Student: The target is a reverse transcriptase zinc-binding domain-containing protein from Paniceae: MQLDSYNCELCILQKVEKVSHLFFGCNFAKRCWNTIGISYTSTRTPQQIIRQVRNRLGLPFAMEIILLMTWSIWKMRNAWMFNNEDPTVERCKLTFIQEFSMLRHRAKPRHLPMMEVWEQSQDTYP

The starting design is a 64-residue minibinder: QPKFSRKELAEFREFFKAFKKLMISAAREDLEENGDDDDDDEEVEELEEELEDMFHDLIERYAQ

Predicted structure:
Amino acid sequence: MQLDSYNCELCILQKVEKVSHLFFGCNFAKRCWNTIGISYTSTRTPQQIIRQVRNRLGLPFAMEIILLMTWSIWKMRNAWMFNNEDPTVERCKLTFIQEFSMLRHRAKPRHLPMMEVWEQSQDTYP
Amino acid sequence: QPKFSRKELAEFREFFKAFKKLMISAAREDLEENGDDDDDDEEVEELEEELEDMFHDLIERYAQ
Repeated sequence: MQLDSYNCELCILQKVEKVSHLFFGCNFAKRCWNTIGISYTSTRTPQQIIRQVRNRLGLPFAMEIILLMTWSIWKMRNAWMFNNEDPTVERCKLTFIQEFSMLRHRAKPRHLPMMEVWEQSQDTYP
Repeated sequence: QPKFSRKELAEFREFFKAFKKLMISAAREDLEENGDDDDDDEEVEELEEELEDMFHDLIERYAQ
């Protein structure tokens, strides 16, 4: 299959399907989302899942949360693929919390109190 | 902190482009259900700018 040599609408559609599986469809991804209290209907389209997750969060910074979780999942996949480091849901959550804490440095001031409350509610101490 | 190669981060950029389109489309649909389609473009544009800023920050911190 000669997929590496083209950039077209078909490539974009294949990226959307790969995005859906990587960030929402596989069991590891589902477990990562569960660590921040999120579950979704994985048979929906990725756009519908994003709307569902945004609605479940109900926060003015929900899209930022979604982006940071997808980054955290991708980072775990990359460490596994290139460094032979087994991905763990716990490490994914720690990465997410670290990135969310850094996000507060650039957040709109009106969002900061709610961001702090939400972050504290994500306590993962055993 | 682990650093990622330019090739690895370019791969994430491709996923981000696709994922951003999905996020923006989802935001437009939410606004359409609550109001007029054309009047909410500024809110969507602000969201897109914020997502791009976050992506640039991530890339710069992990680039090698």

Where do they meet?

Tutor: Every structure and change in binding here is computed, and none is confirmed by measurement. The binder's opening loop and two helices cover a mostly helical site. The target offers a hydrophobic stretch from I50 and M63 through F23 and L67 to W71 and W74, bordered by charged R51, R54 and E99.

Student: In binder helix 1, F19 nestles among target V19, F23, F24, I50, I66 and T70; E46 in helix 2 has no lasting contact. Is the F19→N, E46→I mutant worse than the start?

Tutor: Yes, it is predicted to be worse. N19 keeps only a hydrogen bond to target T70, and I46 stays unengaged. A small polar side chain probably suits this greasy pocket poorly.

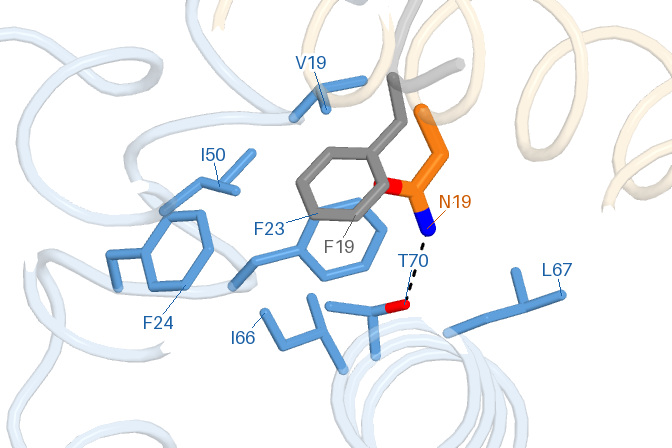
F19→N, old side chain gray and new orange, with target V19, F23, I50 and T70 among the residues in blue. Only one of the repeated predictions is pictured each time, with dashes for its possible hydrogen bonds; only those that persist from model to model count as bonds in the text.

Student: S25 in helix 1 hydrogen-bonds to target Q47, and L47 in helix 2 rests on target M63. What do S25→Y and L47→I do to binding?

Tutor: They greatly reduce predicted binding. Y25 meets target Q47 without the hydrogen bond, binder E29 loses its own bond there, and I47 only grazes target M63. Tyrosine's bulk or isoleucine's branching may fit badly.

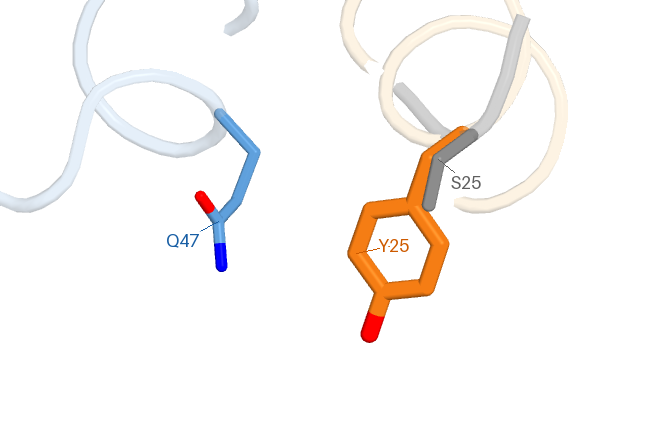
S25→Y beside target Q47.

Student: K21 in helix 1 has no steady partner; Y62 in helix 2 touches target W71 and hydrogen-bonds to E99. Is binding impaired by K21→E and Y62→H?

Tutor: No, it is predicted to be roughly preserved, and the start remains the current lead. E21 stays free, while H62 keeps both interactions, probably because it too is a polar ring.

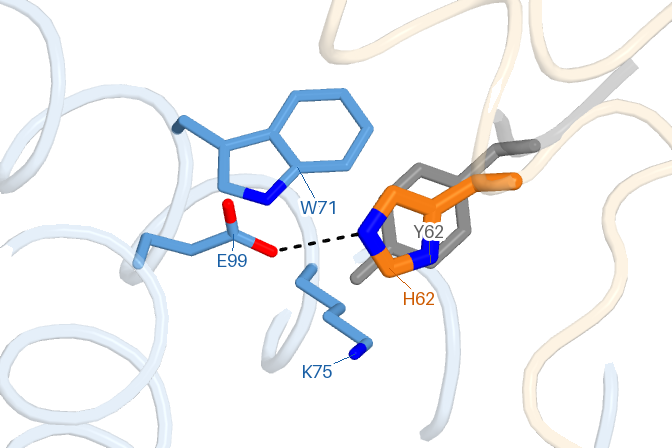
Y62→H with target W71, K75 and E99.

Student: E8 in helix 1 hydrogen-bonds to target N78 and touches F82; M54 in helix 2 lies against target E64, L67, L68 and L103. Is E8→Q with M54→L better, worse or the same?

Tutor: Better, by prediction, so this becomes the current lead. Both keep their partners. Binder Q8, L9 and E11 gain contact with target W74, and binder E50 pairs with target K108. Removing a charge near aromatic rings may help, as may the less flexible leucine; neither swap is isolated.

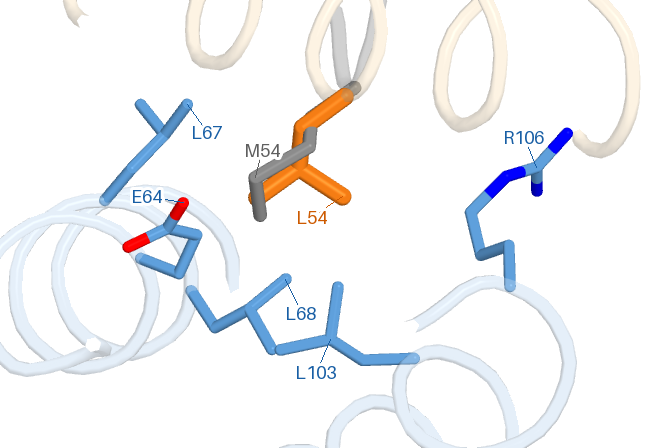
M54→L among target E64, L67, L68 and L103.

Student: The loop's P2 grazes target K75, while binder Q8 touches target W74 and F82 and hydrogen-bonds to N78. True or false: P2→Q with Q8→M changes binding very little.

Tutor: False; predicted binding deteriorates. Q2 stays marginal, and M8 touches target N78 and F82 but leaves W74. Methionine's inability to replace the amide's hydrogen bond may contribute.

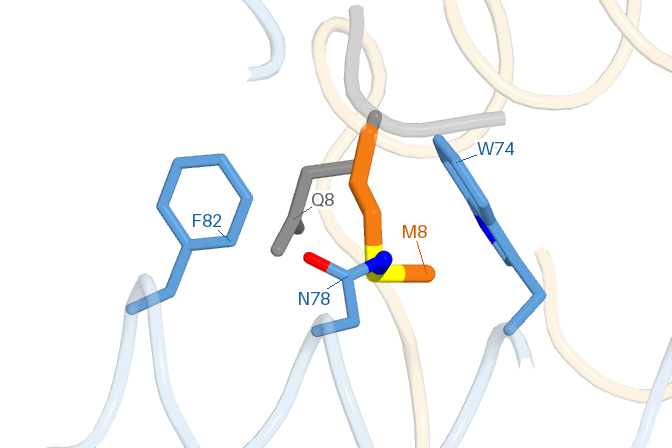
Q8→M with target W74, N78 and F82.

Student: E29 in helix 1 hydrogen-bonds to target Q47 and salt-bridges R51; D57 in helix 2 pairs with target R106. If we make E29→V and D57→E, do we lose affinity?

Tutor: Yes, predicted affinity falls. E57 keeps its bridge, but V29 merely leans on target R51. Losing an acid beside that positive patch is a plausible cause.

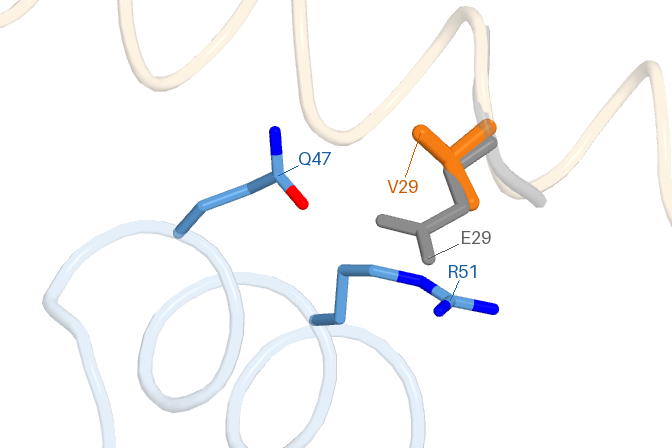
E29→V beside target Q47 and R51.

Student: F55 in helix 2 just brushes target L67. Is F55→L, with the same D57→E swap beside target R106, worse than the current lead?

Tutor: Yes, it is modelled as worse. Both positions keep their contacts, which leaves the drop unexplained locally, though binder L9 and E11 let go of target W74.

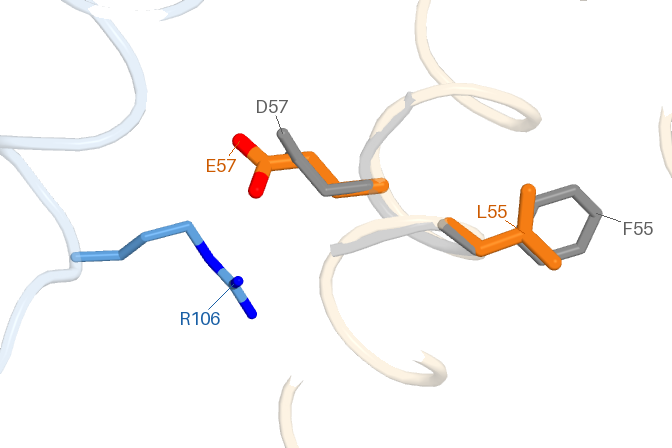
D57→E and F55→L, with target R106.

Student: F12 in helix 1 meets target W71 and W74; L51 in helix 2 meets target M63 and L67. How would you summarise F12→W with L51→R?

Tutor: Sharply reduced binding is predicted. W12 adds target F23 and L67, while the new arginine leaves L67 and bridges to target E64. A charge in this hydrophobic seam may cost more than the new contacts repay.

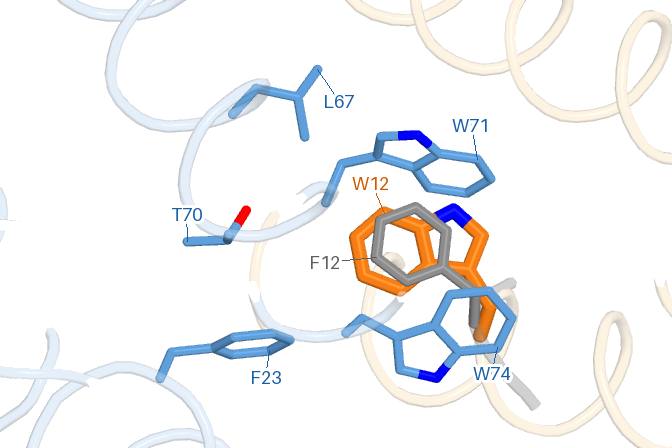
F12→W among target F23, L67, W71 and W74.

Student: The loop's Q1 has no stable partner, and binder Y62 engages target W71 and E99. Do Q1→S and Y62→N impair binding?

Tutor: No, computed binding is about the same, and the current lead stays. S1 remains free; N62 keeps target W71 but loses E99, suggesting that hydrogen bond is dispensable.

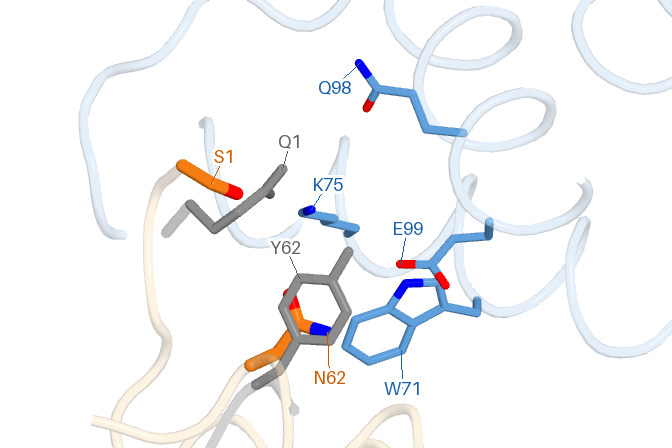
Y62→N and Q1→S, with target W71, K75 and E99.

Student: The loop's F4 covers target W71, W74 and K75; L58 in helix 2 touches target L68, W71 and E99. Is F4→W with L58→E better, worse or the same?

Tutor: Far worse, in the prediction. Neither new residue holds the target, and the binder shifts. Tryptophan may be too large there, and glutamate probably dislikes hydrophobic neighbours and the target's acidic E99.

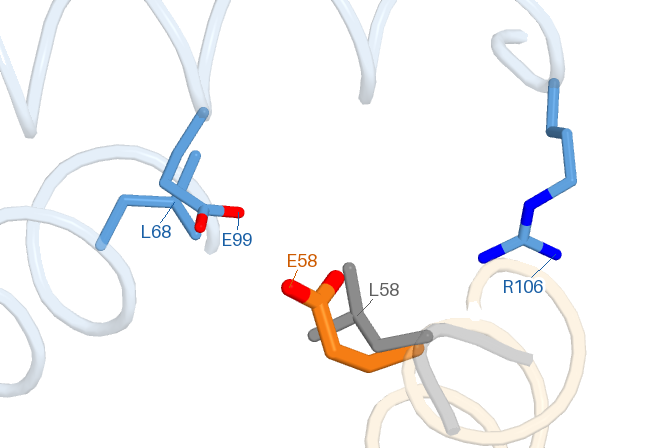
L58→E near target L68, E99 and R106, with the old binder laid onto the new pose.

Student: Binder Q8 engages target W74, N78 and F82, and binder F19 fills the pocket around target F23. True or false: Q8→F with F19→I makes little difference.

Tutor: False; modelled binding weakens. F8 keeps those neighbours without the hydrogen bond, and I19 loses target F24, I50 and I66. The missing bond or isoleucine's branching near the backbone could be responsible.

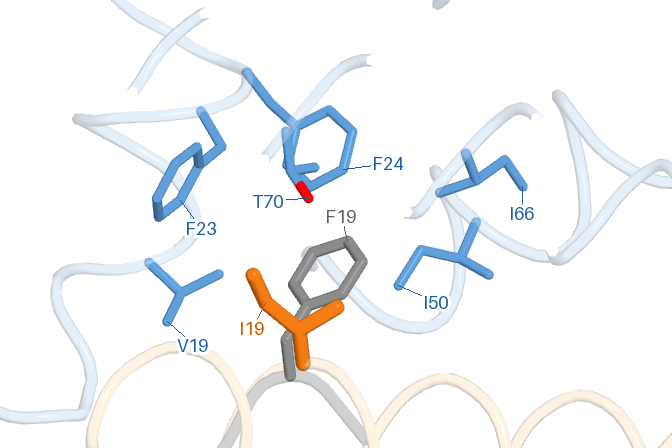
F19→I among target V19, F23, F24, I50, I66 and T70.

Student: Binder F4 and helix 1's L9 both touch target W71 and W74. Do we lose affinity with F4→Y and L9→G?

Tutor: Yes, expected affinity falls steeply. Both positions disengage. Glycine removes a hydrophobic side chain and may loosen the helix, while tyrosine's hydroxyl may be hard to accommodate.

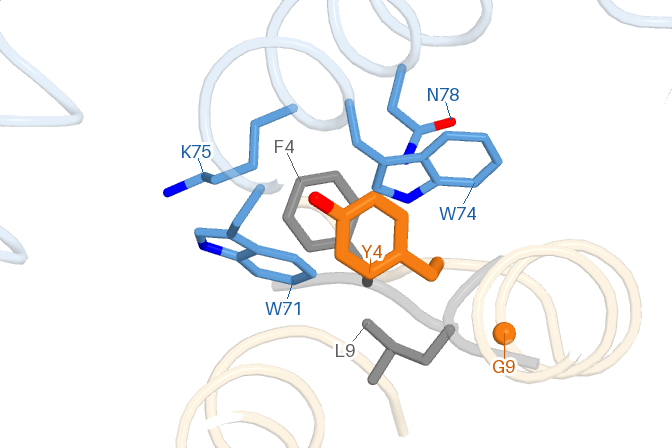
F4→Y and L9→G with target W71, W74, K75 and N78.

Student: In helix 1, Q8 hydrogen-bonds to target N78, and E11 to target W74. Is the Q8→M, E11→Y mutant worse than the current lead?

Tutor: Yes, it is computed to be worse. Y11 touches target I12 and W74, and M8 touches target W74 and F82, but both hydrogen bonds go. Added nonpolar contact apparently fails to compensate.

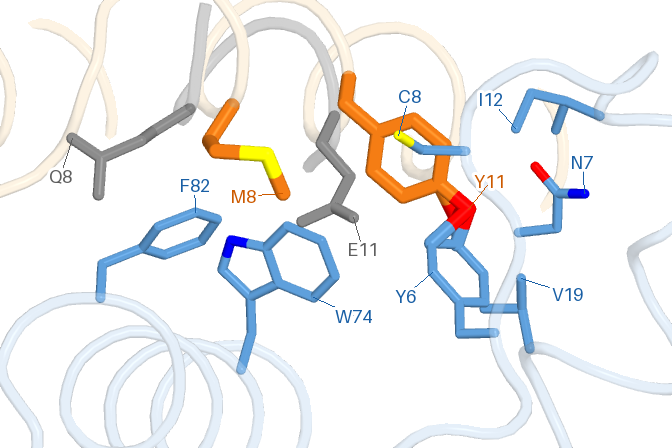
E11→Y and Q8→M with target I12, W74 and F82.

Student: Binder F4 sits on the target's W71 and W74, and binder F19 in its hydrophobic pocket. What is the consequence of F4→R with F19→H?

Tutor: Much weaker predicted binding. R4 only skims target N83; H19 touches target F23 and L67 and hydrogen-bonds to T70. Both sites probably prefer nonpolar side chains.

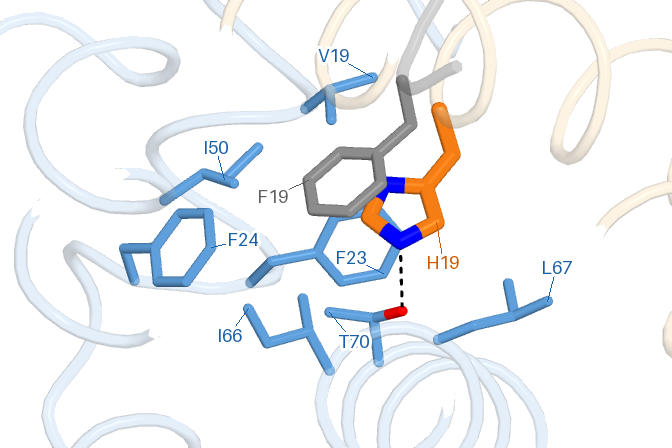
F19→H with target F23, L67 and T70.

Student: Is binding impaired by F4→K and E11→Q, replacing a ring and a hydrogen-bond partner at target W74?

Tutor: Yes, the prediction is impaired binding. K4 finds no steady partner, and Q11 touches target W74 without bonding. Binder L9 also loses both target tryptophans, so F4 may steady this whole corner.

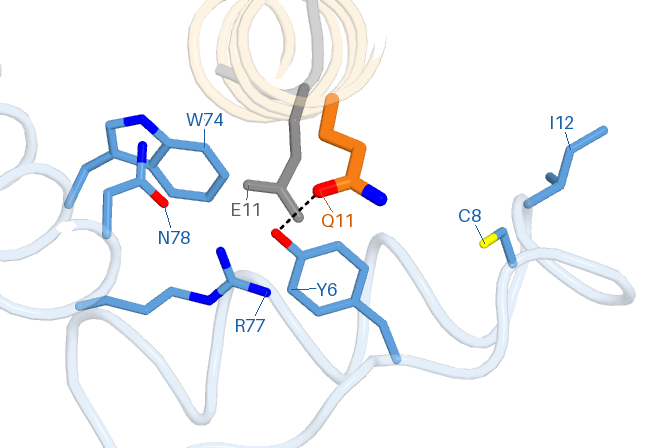
E11→Q near target I12, W74 and N78.

Student: E33 in helix 1 salt-bridges target R51. Is E33→Y, with F19→H in the hydrophobic pocket, better, worse or the same?

Tutor: Worse, as modelled. Y33 disengages, and H19 touches target F24, I50 and T70. The lost charge pair and a more polar ring in the pocket could both matter.

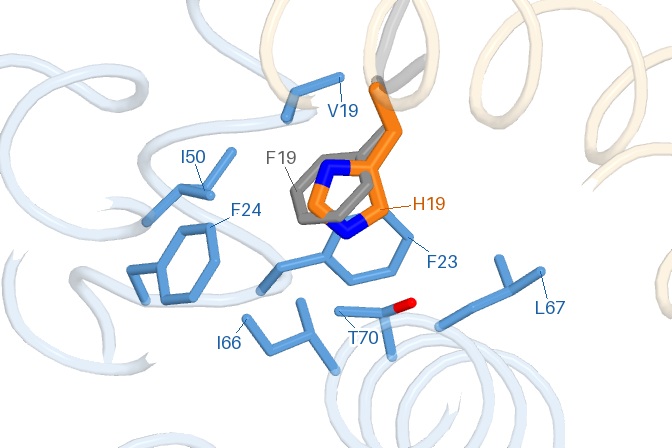
F19→H with target F24, I50 and T70.

Student: In binder helix 1, L22 rests on target P46, and S25 now only grazes target Q47. True or false: L22→V with S25→Y hardly changes binding.

Tutor: False; predicted binding declines. V22 meets target Q47 and I50 instead, and Y25 holds nothing. Valine may be too short or a poor helix former, and both mutants carrying Y25 fare badly, though it is never isolated.

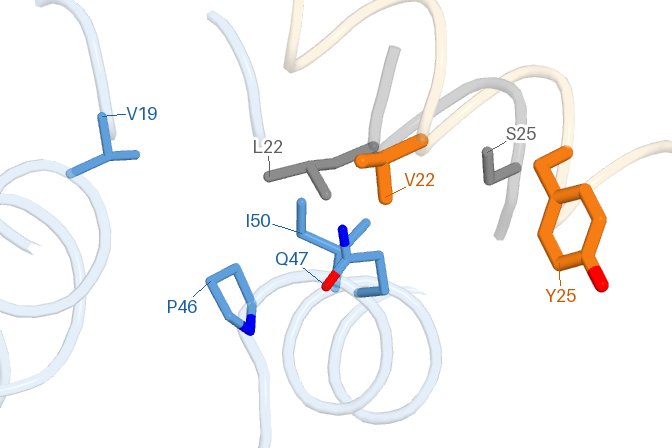
L22→V and S25→Y with target P46, Q47 and I50.

Student: Binder F12 touches target W71 and W74, and binder F19 spans the pocket from target V19 to I66. If we make F12→W and F19→L, do we lose affinity?

Tutor: No, we gain predicted affinity, and this becomes the current lead. W12 adds target L67 and T70. L19 keeps only target V19 and T70, while binder L22 reaches target I50 and binder M23 reaches target L67. Leucine may make room for the larger ring while staying hydrophobic. This also suggests L51→R drove the earlier loss involving W12.

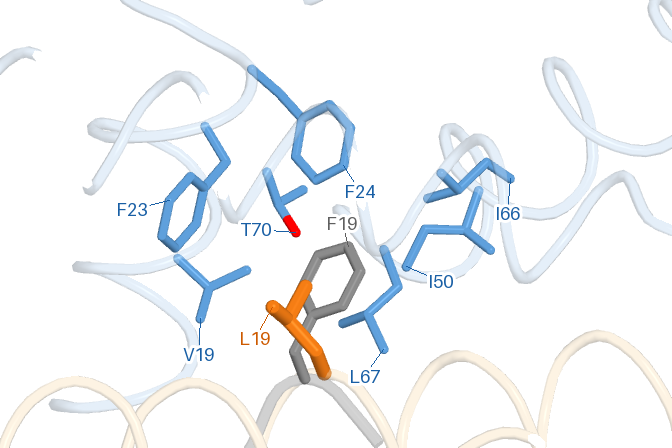
F19→L among target V19, F23, I50, L67 and T70.

Student: Which design is best overall?

Tutor: That one, carrying E8→Q, F12→W, F19→L and M54→L, is predicted to bind far better than the start, with a confidently modelled interface: QPKFSRKQLAEWREFFKALKKLMISAAREDLEENGDDDDDDEEVEELEEELEDLFHDLIERYAQ

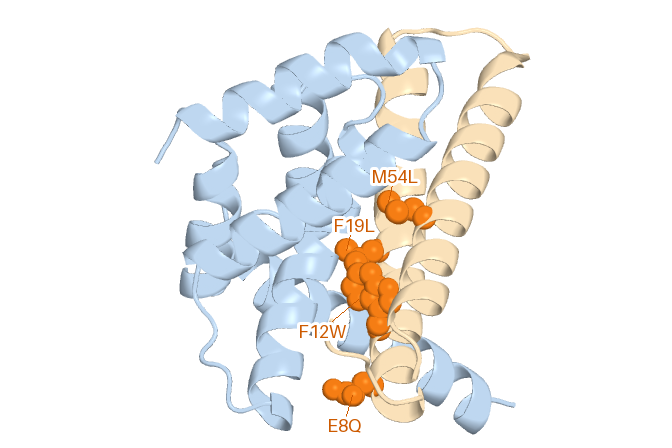
The final complex, target pale blue and binder pale orange, with side chains that differ from the start as orange spheres.

Student: So what does this target want from a binder?

Tutor: The predictions favor a hydrophobic core with polar edges, though paired swaps make individual credit uncertain. Binder F4, L9 and W12 cover the target's W71 and W74 region, with Q8 and E11 as polar neighbours. Binder position 19 favors a nonpolar residue, leucine when paired with W12, and binder leucines 51, 54 and 58 line the target helix from M63 to W71. At the edges, binder acids E29, D30 and E33 face target R51, and D57 faces target R106.

Binder positions 1, 21 and 62 appear tolerant. The predictions argue against replacing F4, and against glycine at 9, polar residues at 19, tyrosine at 25, charges at 51 or 58, and removing the acids beside target R51.